# Changes to a nanobody designed against RlpA

The target was the bacterial protein RlpA, a probable endolytic peptidoglycan transglycosylase.

Target sequence: MPQNQSAQQGASTKPEQPGTVLRGKASYYGDEFHGRKTANGEIYDRSKISAAHKTLPFGTIVRVRNLNNNKEIIVRINDRGPFVAGRVIDLSYAAARELDMLRDGVVDVEVTVLE

Starting nanobody, numbered sequentially rather than by an antibody scheme: QVQLQESGGGLVQAGGSLRLSCAASGRTSSIYSMGWFRQAPGKEREFVATINWDDGSTYYTDSVKGRFTISRDNAKNTVYLQMNSLKPDDTAVYYCAAIRKDGTGGISYSAYAYWGQGTQVTVSS

Modelled complex:
Amino acid sequence: MPQNQSAQQGASTKPEQPGTVLRGKASYYGDEFHGRKTANGEIYDRSKISAAHKTLPFGTIVRVRNLNNNKEIIVRINDRGPFVAGRVIDLSYAAARELDMLRDGVVDVEVTVLE
Amino acid sequence: QVQLQESGGGLVQAGGSLRLSCAASGRTSSIYSMGWFRQAPGKEREFVATINWDDGSTYYTDSVKGRFTISRDNAKNTVYLQMNSLKPDDTAVYYCAAIRKDGTGGISYSAYAYWGQGTQVTVSS
């Protein structure tokens, strides 16, 4: 019957649709994180491609583009965070290496939800 | 090695207030950030608030902004979570957690190296 209009208009809902684009800064996991549990219960492996996001469902596949050099990587969300204003995603070491961002540490990115 | 001890949980009526404390001991000079997570039965553990040890900057999840305040007392190696205007949805076990300085990069769930045992907060309607 009636739909929840207030939730639709003013809510900060989690986008789940492919094509959604998010922007912000990315950083990557430090070496001491290797072997720790992620928020979804997996074990963080620095040699594998993975990422953290504050609200996207675990298992979401996103494309991350490093806006400094236009390199891209496809990553799966298996962790929560980063818990810092202005940061949109934390990347595994392997993902950050493929994006050529290890020296920079923190870069501007565009994150596109793929599925 | 760092040990974290929470206190201050309990039962409170909706609209009420509680103050949680988390005392750190051990190698506390290695702490970069401390914060609070919470977990209700059947839900994933969720981030609540964090405070940077050096500059005091804070970050809150949206559902607690304006109601919860995180603060620190560096002399006592203690972090506080003042919880006002409590709602039944705030009912959870609250965990204190800390990030070490020797890491670089992100501030994600996996970055938290030290965890307390949790303190129960129950908000009745």
């Amino acid at each position: 019957m009636p739909q929840n209009q207030s939730a639709q208009q003013g809510a900060s809902t989690k986008p789940e649709q492919p094509g959604t684009v998010l922007r912000g800064k990315a950083s990557y996991y430090g070496d001491e994180f290797h072997g720790r549990k992620t928020a979804n219960g997996e074990i963080y492996d620095r040699s594998k491609i993975s990422a953290a996001h504050k609200t996207l469902p675990f298992g979401t596949i996103v494309r991350v583009r490093n806006l400094n050099n236009n390199k891209e990587i496809i990553v799966r969300i298996n962790d929560r965070g980063p818990f810092v204003a202005g940061r949109v995603i934390d990347l595994s070491y392997a993902a950050a290496r493929e994006l050529d961002m290890l020296r920079d540490g923190v870069v501007d990115v565009e994150v596109t939800v793929l599925e | 090695q760092v040990q974290l001890q929470e206190s201050g949980g309990g039962l409170v009526q909706a609209g009420g207030s509680l103050r949680l404390s988390c005392a750190a001991s051990g190698r506390t000079s290695s702490i970069y950030s401390m914060g609070w997570f919470r977990q209700a039965p059947g839900k994933e553990r969720e981030f609540v608030a964090t405070i940077n040890w050096d500059d005091g900057s804070t970050y809150y999840t949206d559902s607690v902004k304006g109601r919860f305040t995180i603060s620190r007392d560096n002399a006592k190696n203690t972090v506080y979570l003042q919880m006002n205007s409590l709602k039944p949805d705030d009912t959870a076990v609250y965990y204190c957690a800390a990030i070490r300085k020797d890491g670089t990069g992100g501030i994600s769930y996996s970055a938290y190296a030290y965890w307390g045992q949790g303190t129960q907060v129950t908000v009745s309607s």

All structures and binding outcomes here were computed, and none was measured.

## Tyr112Arg

The binder's Tyr112, in CDR3, rested against target Phe83. Replacing it with arginine made the predicted affinity fall sharply. The mutant could not be placed reliably on the target, perhaps because a charged side chain suited Phe83 poorly.

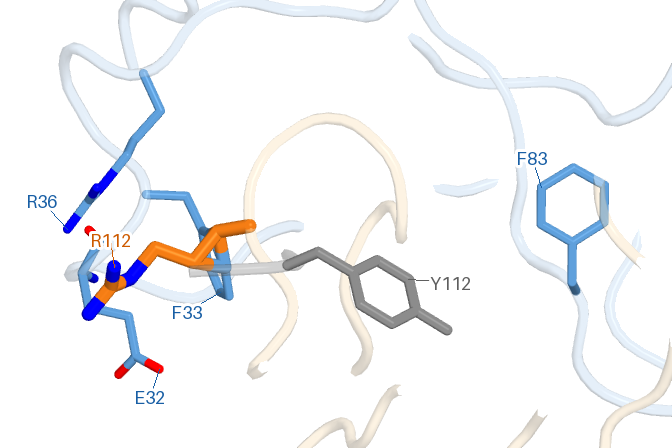
Tyr112Arg, with the old side chain gray, the new one orange, and target Glu32, Phe33, Arg36 and Phe83 blue. In every panel, a dashed line is a polar contact in that particular model; the text counts only contacts that most of the models share.

## Asp102Arg

Asp102 in CDR3 sat near a like charge, the target's Glu32. Asp102Arg was predicted to benefit binding, and this mutant became the working design. The arginine formed no stable contact, so relief of repulsion was the likely explanation.

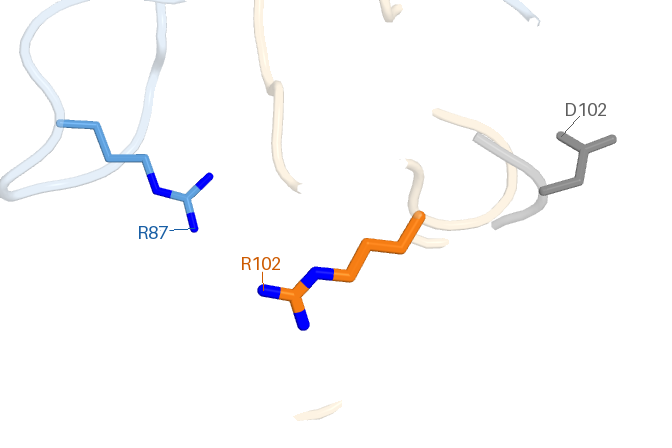
Asp102Arg and target Arg87, with the old binder superimposed on the new pose.

## Gly106Ser

Gly106 in CDR3 only grazed target Ser27, Tyr28, Phe33, Arg87 and Asp90. With Gly106Ser, the modelled complex seemed more tightly bound, and the change was kept. Serine lay against target Tyr29 and Phe33 and hydrogen-bonded to Asp90, apparently filling a small space where a hydroxyl had a partner.

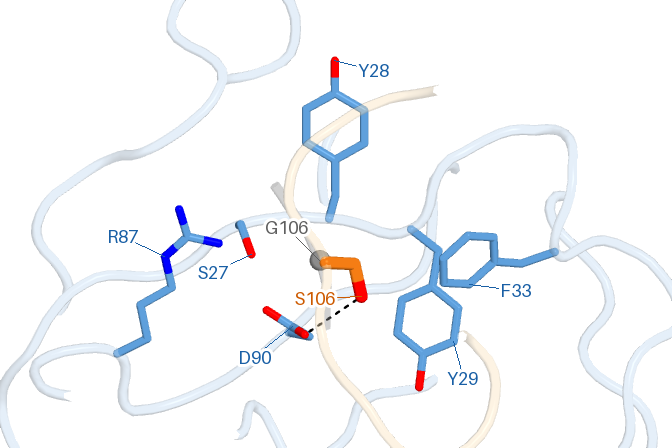
Gly106Ser among target Ser27, Tyr28, Tyr29, Phe33, Arg87 and Asp90.

## Tyr59Ser + Arg102Phe + Thr104Ser + Ser110Gly

Tyr59 in CDR2 covered target Lys54, Phe83, Val84 and Ala85. In CDR3, Arg102 now touched target Glu32, Thr104 engaged target Tyr28, and Ser110 met target Tyr29 while hydrogen-bonding to Arg36, Lys37 and Asp79. Through these four changes, predicted affinity fell steeply, and they were discarded.

Ser59 hardly reached the target, and Gly110 kept only a backbone hydrogen bond to Asp79. Phe102 still touched Glu32, and Ser104 still bonded to Tyr28. The losses at 59 and 110 were plausible causes, though neither was isolated.

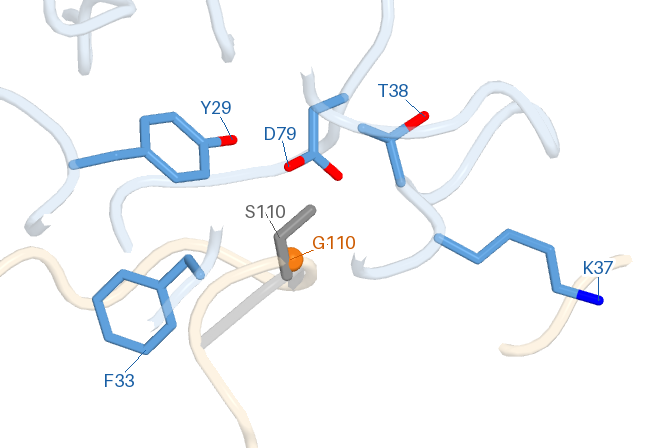
Ser110Gly beside target Tyr29, Lys37 and Asp79.

## Ser33Gly + Ser108His

Ser33 in CDR1 had no lasting target contact, while Ser108 in CDR3 hydrogen-bonded to target Asp90. The pair of changes was predicted to harm binding and was dropped. His108 kept that bond and pressed on target Tyr29 and Phe33, but the binder's Ser106 and Ser110 lost contacts. The ring may have crowded its neighbours.

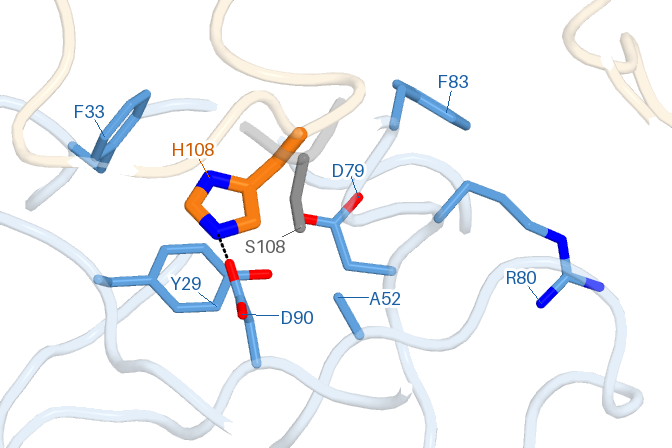
Ser108His near target Tyr29, Phe33 and Asp90.

## Ser108Asn + Ala113Gly

In CDR3, Ser108 bonded to target Asp90 and Ala113 brushed target Arg36. With asparagine and glycine in their places, the computed complex seemed tighter, and both entered the working design. Asn108 retained the bond and added packing against target Tyr29 and Phe33, while Gly113 remained marginal. The amide may have filled the site better, although the two effects were not separated.

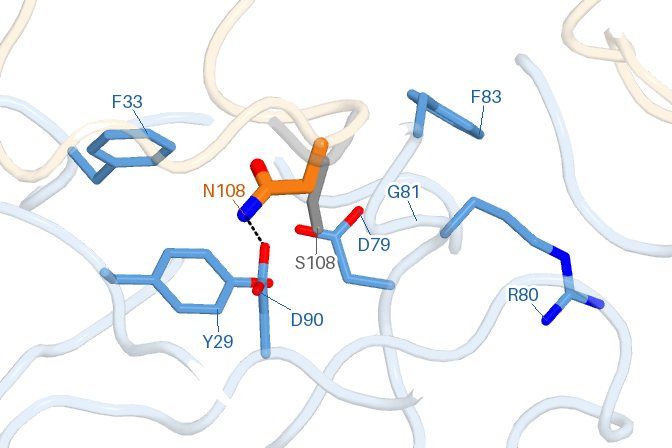
Ser108Asn near target Tyr29, Phe33 and Asp90.

## Ser33Gly + Gly103Thr

The binder's Ser33 lacked a regular partner, and Gly103 in CDR3 skimmed target Glu32. When both were changed, predicted affinity held about steady, so the working design stood. Thr103 reached target Phe33 and nearby hydrogen bonds were rearranged, without evident net benefit.

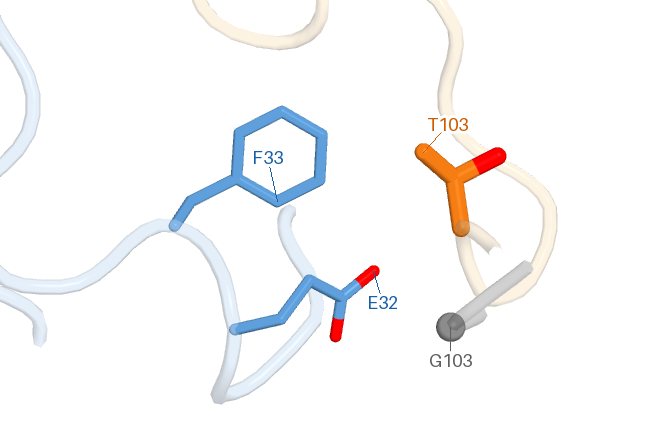
Gly103Thr with target Glu32 and Phe33.

## Thr50Ala + Tyr59Phe + Tyr109Phe + Tyr112Phe

In CDR2, Thr50 grazed target Phe83 and Tyr59 covered the patch around it. In CDR3, Tyr109 lay on target Thr38, Ala39 and Arg80, and Tyr112 on target Phe83. Together the changes were predicted to be highly detrimental, and none was retained.

Ala50 and Phe112 lost touch with Phe83, and Phe59 with target Ala85, whereas Phe109 preserved its contacts. Thinner packing around Phe83 may have been responsible, but no single change could be blamed.

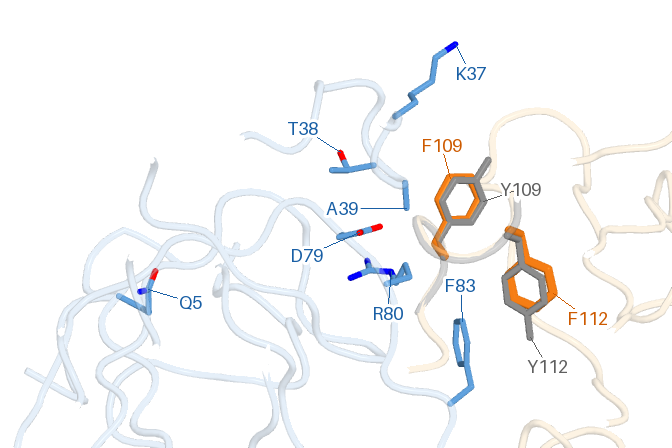
Tyr109Phe + Tyr112Phe with target Thr38, Ala39, Arg80 and Phe83.

## Lys101Arg

Lys101 in CDR3 made only glancing contact with target Glu32. With Lys101Arg, the modelled complex seemed about as tightly bound, and the mutant was set aside. Arginine preserved the charge and found no consistent partner, suggesting a peripheral position.

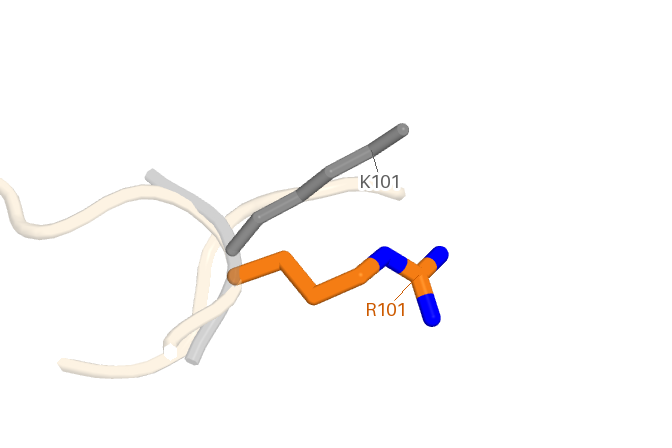
Lys101Arg, with no target residue near enough to draw.

## Ser33Gly + Arg100Asp + Lys101Arg + Gly103Thr

The binder's Ser33 and Arg100 had no stable target contacts, while Lys101 and Gly103 brushed target Glu32. Through these changes, predicted affinity rose, and all four were carried forward.

Thr103 settled on target Phe33, and the binder's Ser106 regained its bond to target Asp90. The other three changes had appeared in neutral mutants, which pointed to Arg100Asp or to the combination. Arg100, in CDR3, had lain near target Arg36 in the starting design, so reduced repulsion was possible, but Asp100 made no contact that explained the gain.

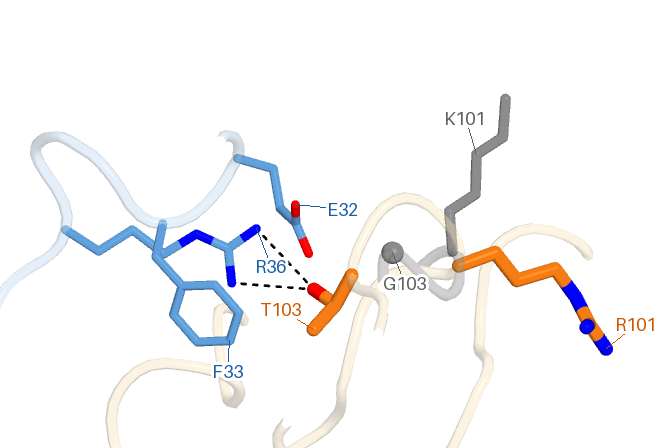
Gly103Thr + Lys101Arg with target Glu32, Phe33 and Arg36, the old binder superimposed on the new pose.

## Arg102Asp + Ser106Ile + Asn108Ser + Ser110Tyr

Arg102 skimmed target Glu32. The other three CDR3 residues supplied hydrogen bonds: Ser106 to target Ser27, Tyr28 and Asp90, Asn108 to Asp90, and Ser110 to target Arg36, Lys37 and Asp79. This set was predicted to damage binding severely and was rejected. No dependable binding mode emerged, plausibly because bulky residues had replaced two closely fitted serines, though the restored negative charge could also have contributed.

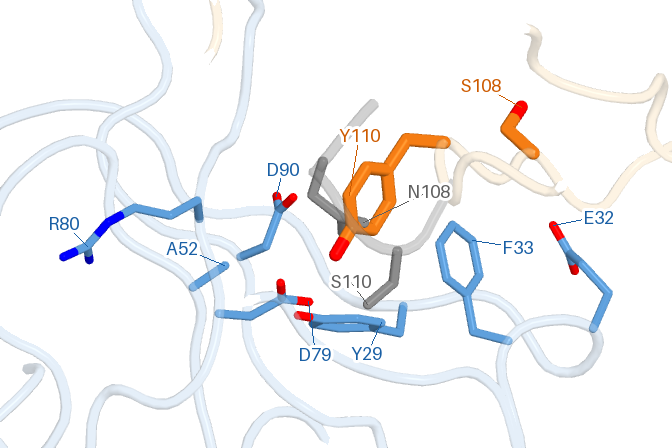
Ser110Tyr + Asn108Ser, overlaid on the earlier pose, with target Tyr29, Phe33, Asp79 and Asp90.

## Tyr59Pro + Thr103Asn + Thr104Asp + Ser106Pro

The binder's Tyr59 covered the target's Phe83 patch and Thr103 touched target Phe33. Thr104 bonded to target Glu32, and Ser106 to target Ser27, Tyr28 and Asp90. With all four replaced, the predicted complex seemed looser, and the working design stayed.

Pro59 reached only Phe83, Asn103 and Asp104 disengaged, and Pro106 packed without hydrogen bonding. New contacts from the binder's Arg101 and Tyr112 apparently failed to compensate.

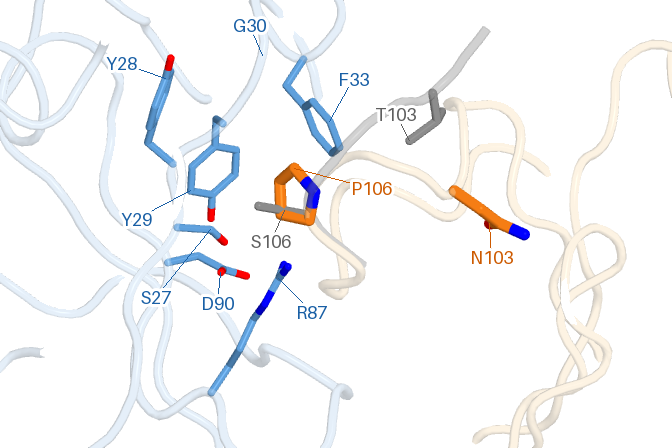
Ser106Pro + Thr103Asn with target Tyr28, Tyr29, Phe33 and Asp90.

## Ile107Arg + Ala111Asp

In CDR3, Ile107 paired its backbone with target Phe83 and leaned on Val84, while Ala111 touched target Phe33 and bonded through its backbone to Arg36. When both were changed, predicted affinity dropped greatly, and the mutant was discarded. Its position on the target was uncertain, probably because charges were costly to bury against these hydrophobic surfaces.

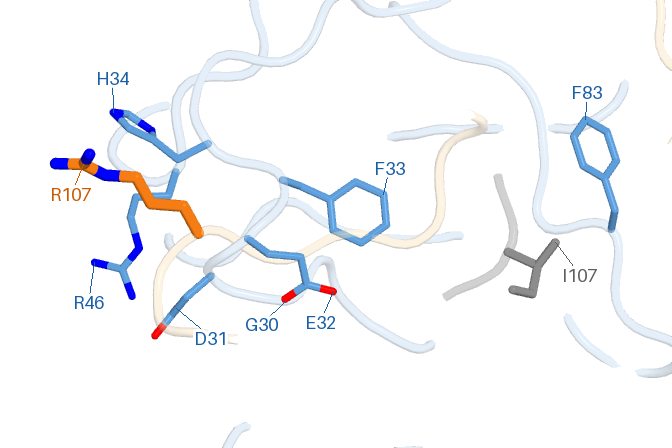
Ile107Arg, overlaid on the earlier pose, with target Asp31, Glu32, Phe33 and Phe83.

## Asn108Asp

The binder's Asn108 lay against target Tyr29 and hydrogen-bonded to Asp90. Asn108Asp was predicted to be very harmful to binding and was not kept. No convincing complex was obtained. Aspartate matched asparagine in size, so the likely problem was the exchange of a hydrogen-bond donor for a negative charge beside Asp90.

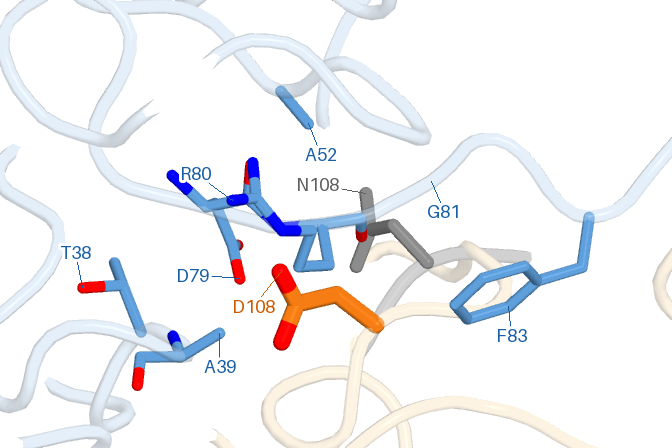
Asn108Asp, overlaid on the earlier pose, with target Asp79, Arg80 and Phe83.

## Ile107Ser

The side chain of binder Ile107 rested on target Val84. With Ile107Ser, the modelled complex seemed far more loosely bound, so isoleucine stayed. Serine kept the backbone bond to target Phe83 and touched that residue, but lost Val84. Hydrophobic bulk therefore appeared to matter beyond backbone pairing.

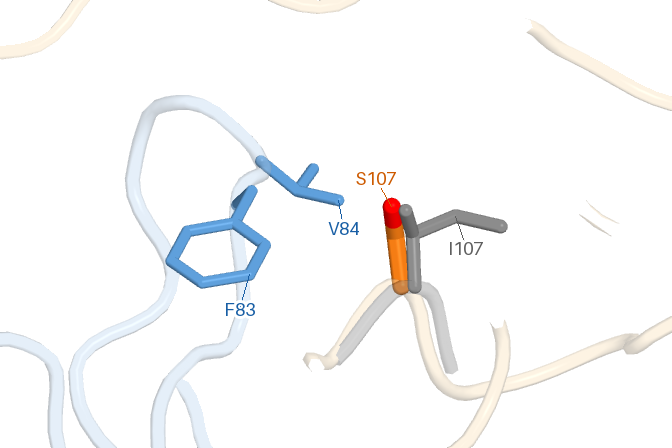
Ile107Ser with target Phe83 and Val84.

## Tyr109Ile

The binder's Tyr109 spanned target Thr38, Ala39 and Arg80. Through Tyr109Ile, predicted affinity fell markedly, and tyrosine was retained. Isoleucine preserved the backbone bond to Arg80 but packed only against Ala39, suggesting that a short branched chain could not replace the broad ring.

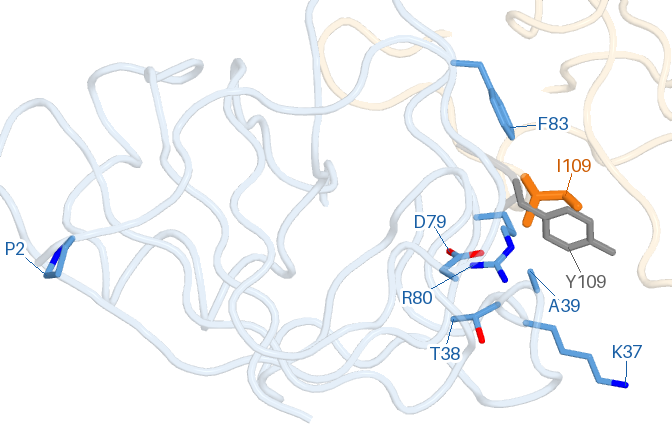
Tyr109Ile with target Thr38, Ala39 and Arg80.

## Tyr59Gln

Tyr59 in CDR2 lay across target Lys54, Phe83, Val84 and Ala85. Tyr59Gln was predicted to weaken binding and was not adopted. Glutamine touched only Phe83, and like the earlier replacements here, it seemed to cover the patch less fully than tyrosine.

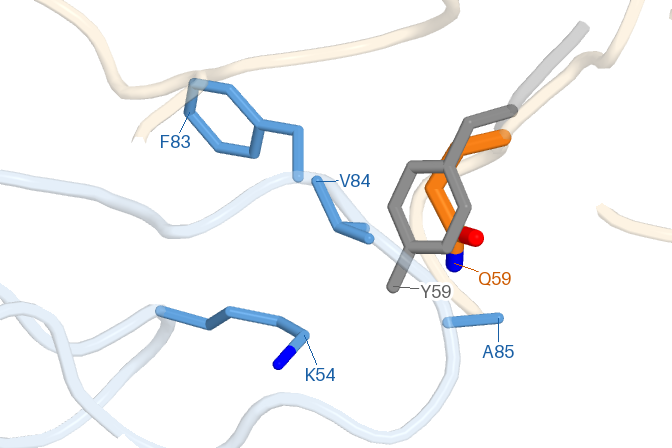
Tyr59Gln with target Lys54, Phe83, Val84 and Ala85.

## The final design and the target's preferences

The best design combined Ser33Gly + Arg100Asp + Lys101Arg + Asp102Arg + Gly103Thr + Gly106Ser + Ser108Asn + Ala113Gly. It was predicted to bind far better than the start, with a confidently modelled interface.

Final sequence: QVQLQESGGGLVQAGGSLRLSCAASGRTSSIYGMGWFRQAPGKEREFVATINWDDGSTYYTDSVKGRFTISRDNAKNTVYLQMNSLKPDDTAVYYCAAIDRRTTGSINYSAYGYWGQGTQVTVSS

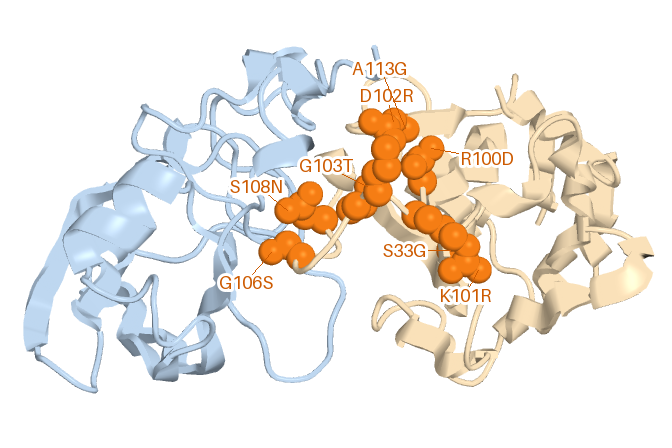
The final complex, with the target pale blue, the binder pale orange and the changed side chains as orange spheres.

CDR3 carried most of the interface. The predictions favored compact hydrogen-bond donors there, with Ser106 and Asn108 facing target Asp90 and Ser110 facing target Asp79. Between these, they favored hydrophobic Ile107 on target Val84 and aromatic Tyr109 across target Thr38, Ala39 and Arg80. The small Thr103 and Ala111 met target Phe33. The binder's Tyr59, Tyr112 and framework Phe37 and Phe47 gathered around target Phe83, and framework Glu44 formed a salt bridge with target Arg80, although the framework was never varied.

The predictions disfavored acidic residues at binder positions 102 and 108, arginine at 112, and smaller side chains at 59, 107 and 109. Less directly, the combined mutants argued against bulk at 106, 108 and 110 and against charges at 107 and 111.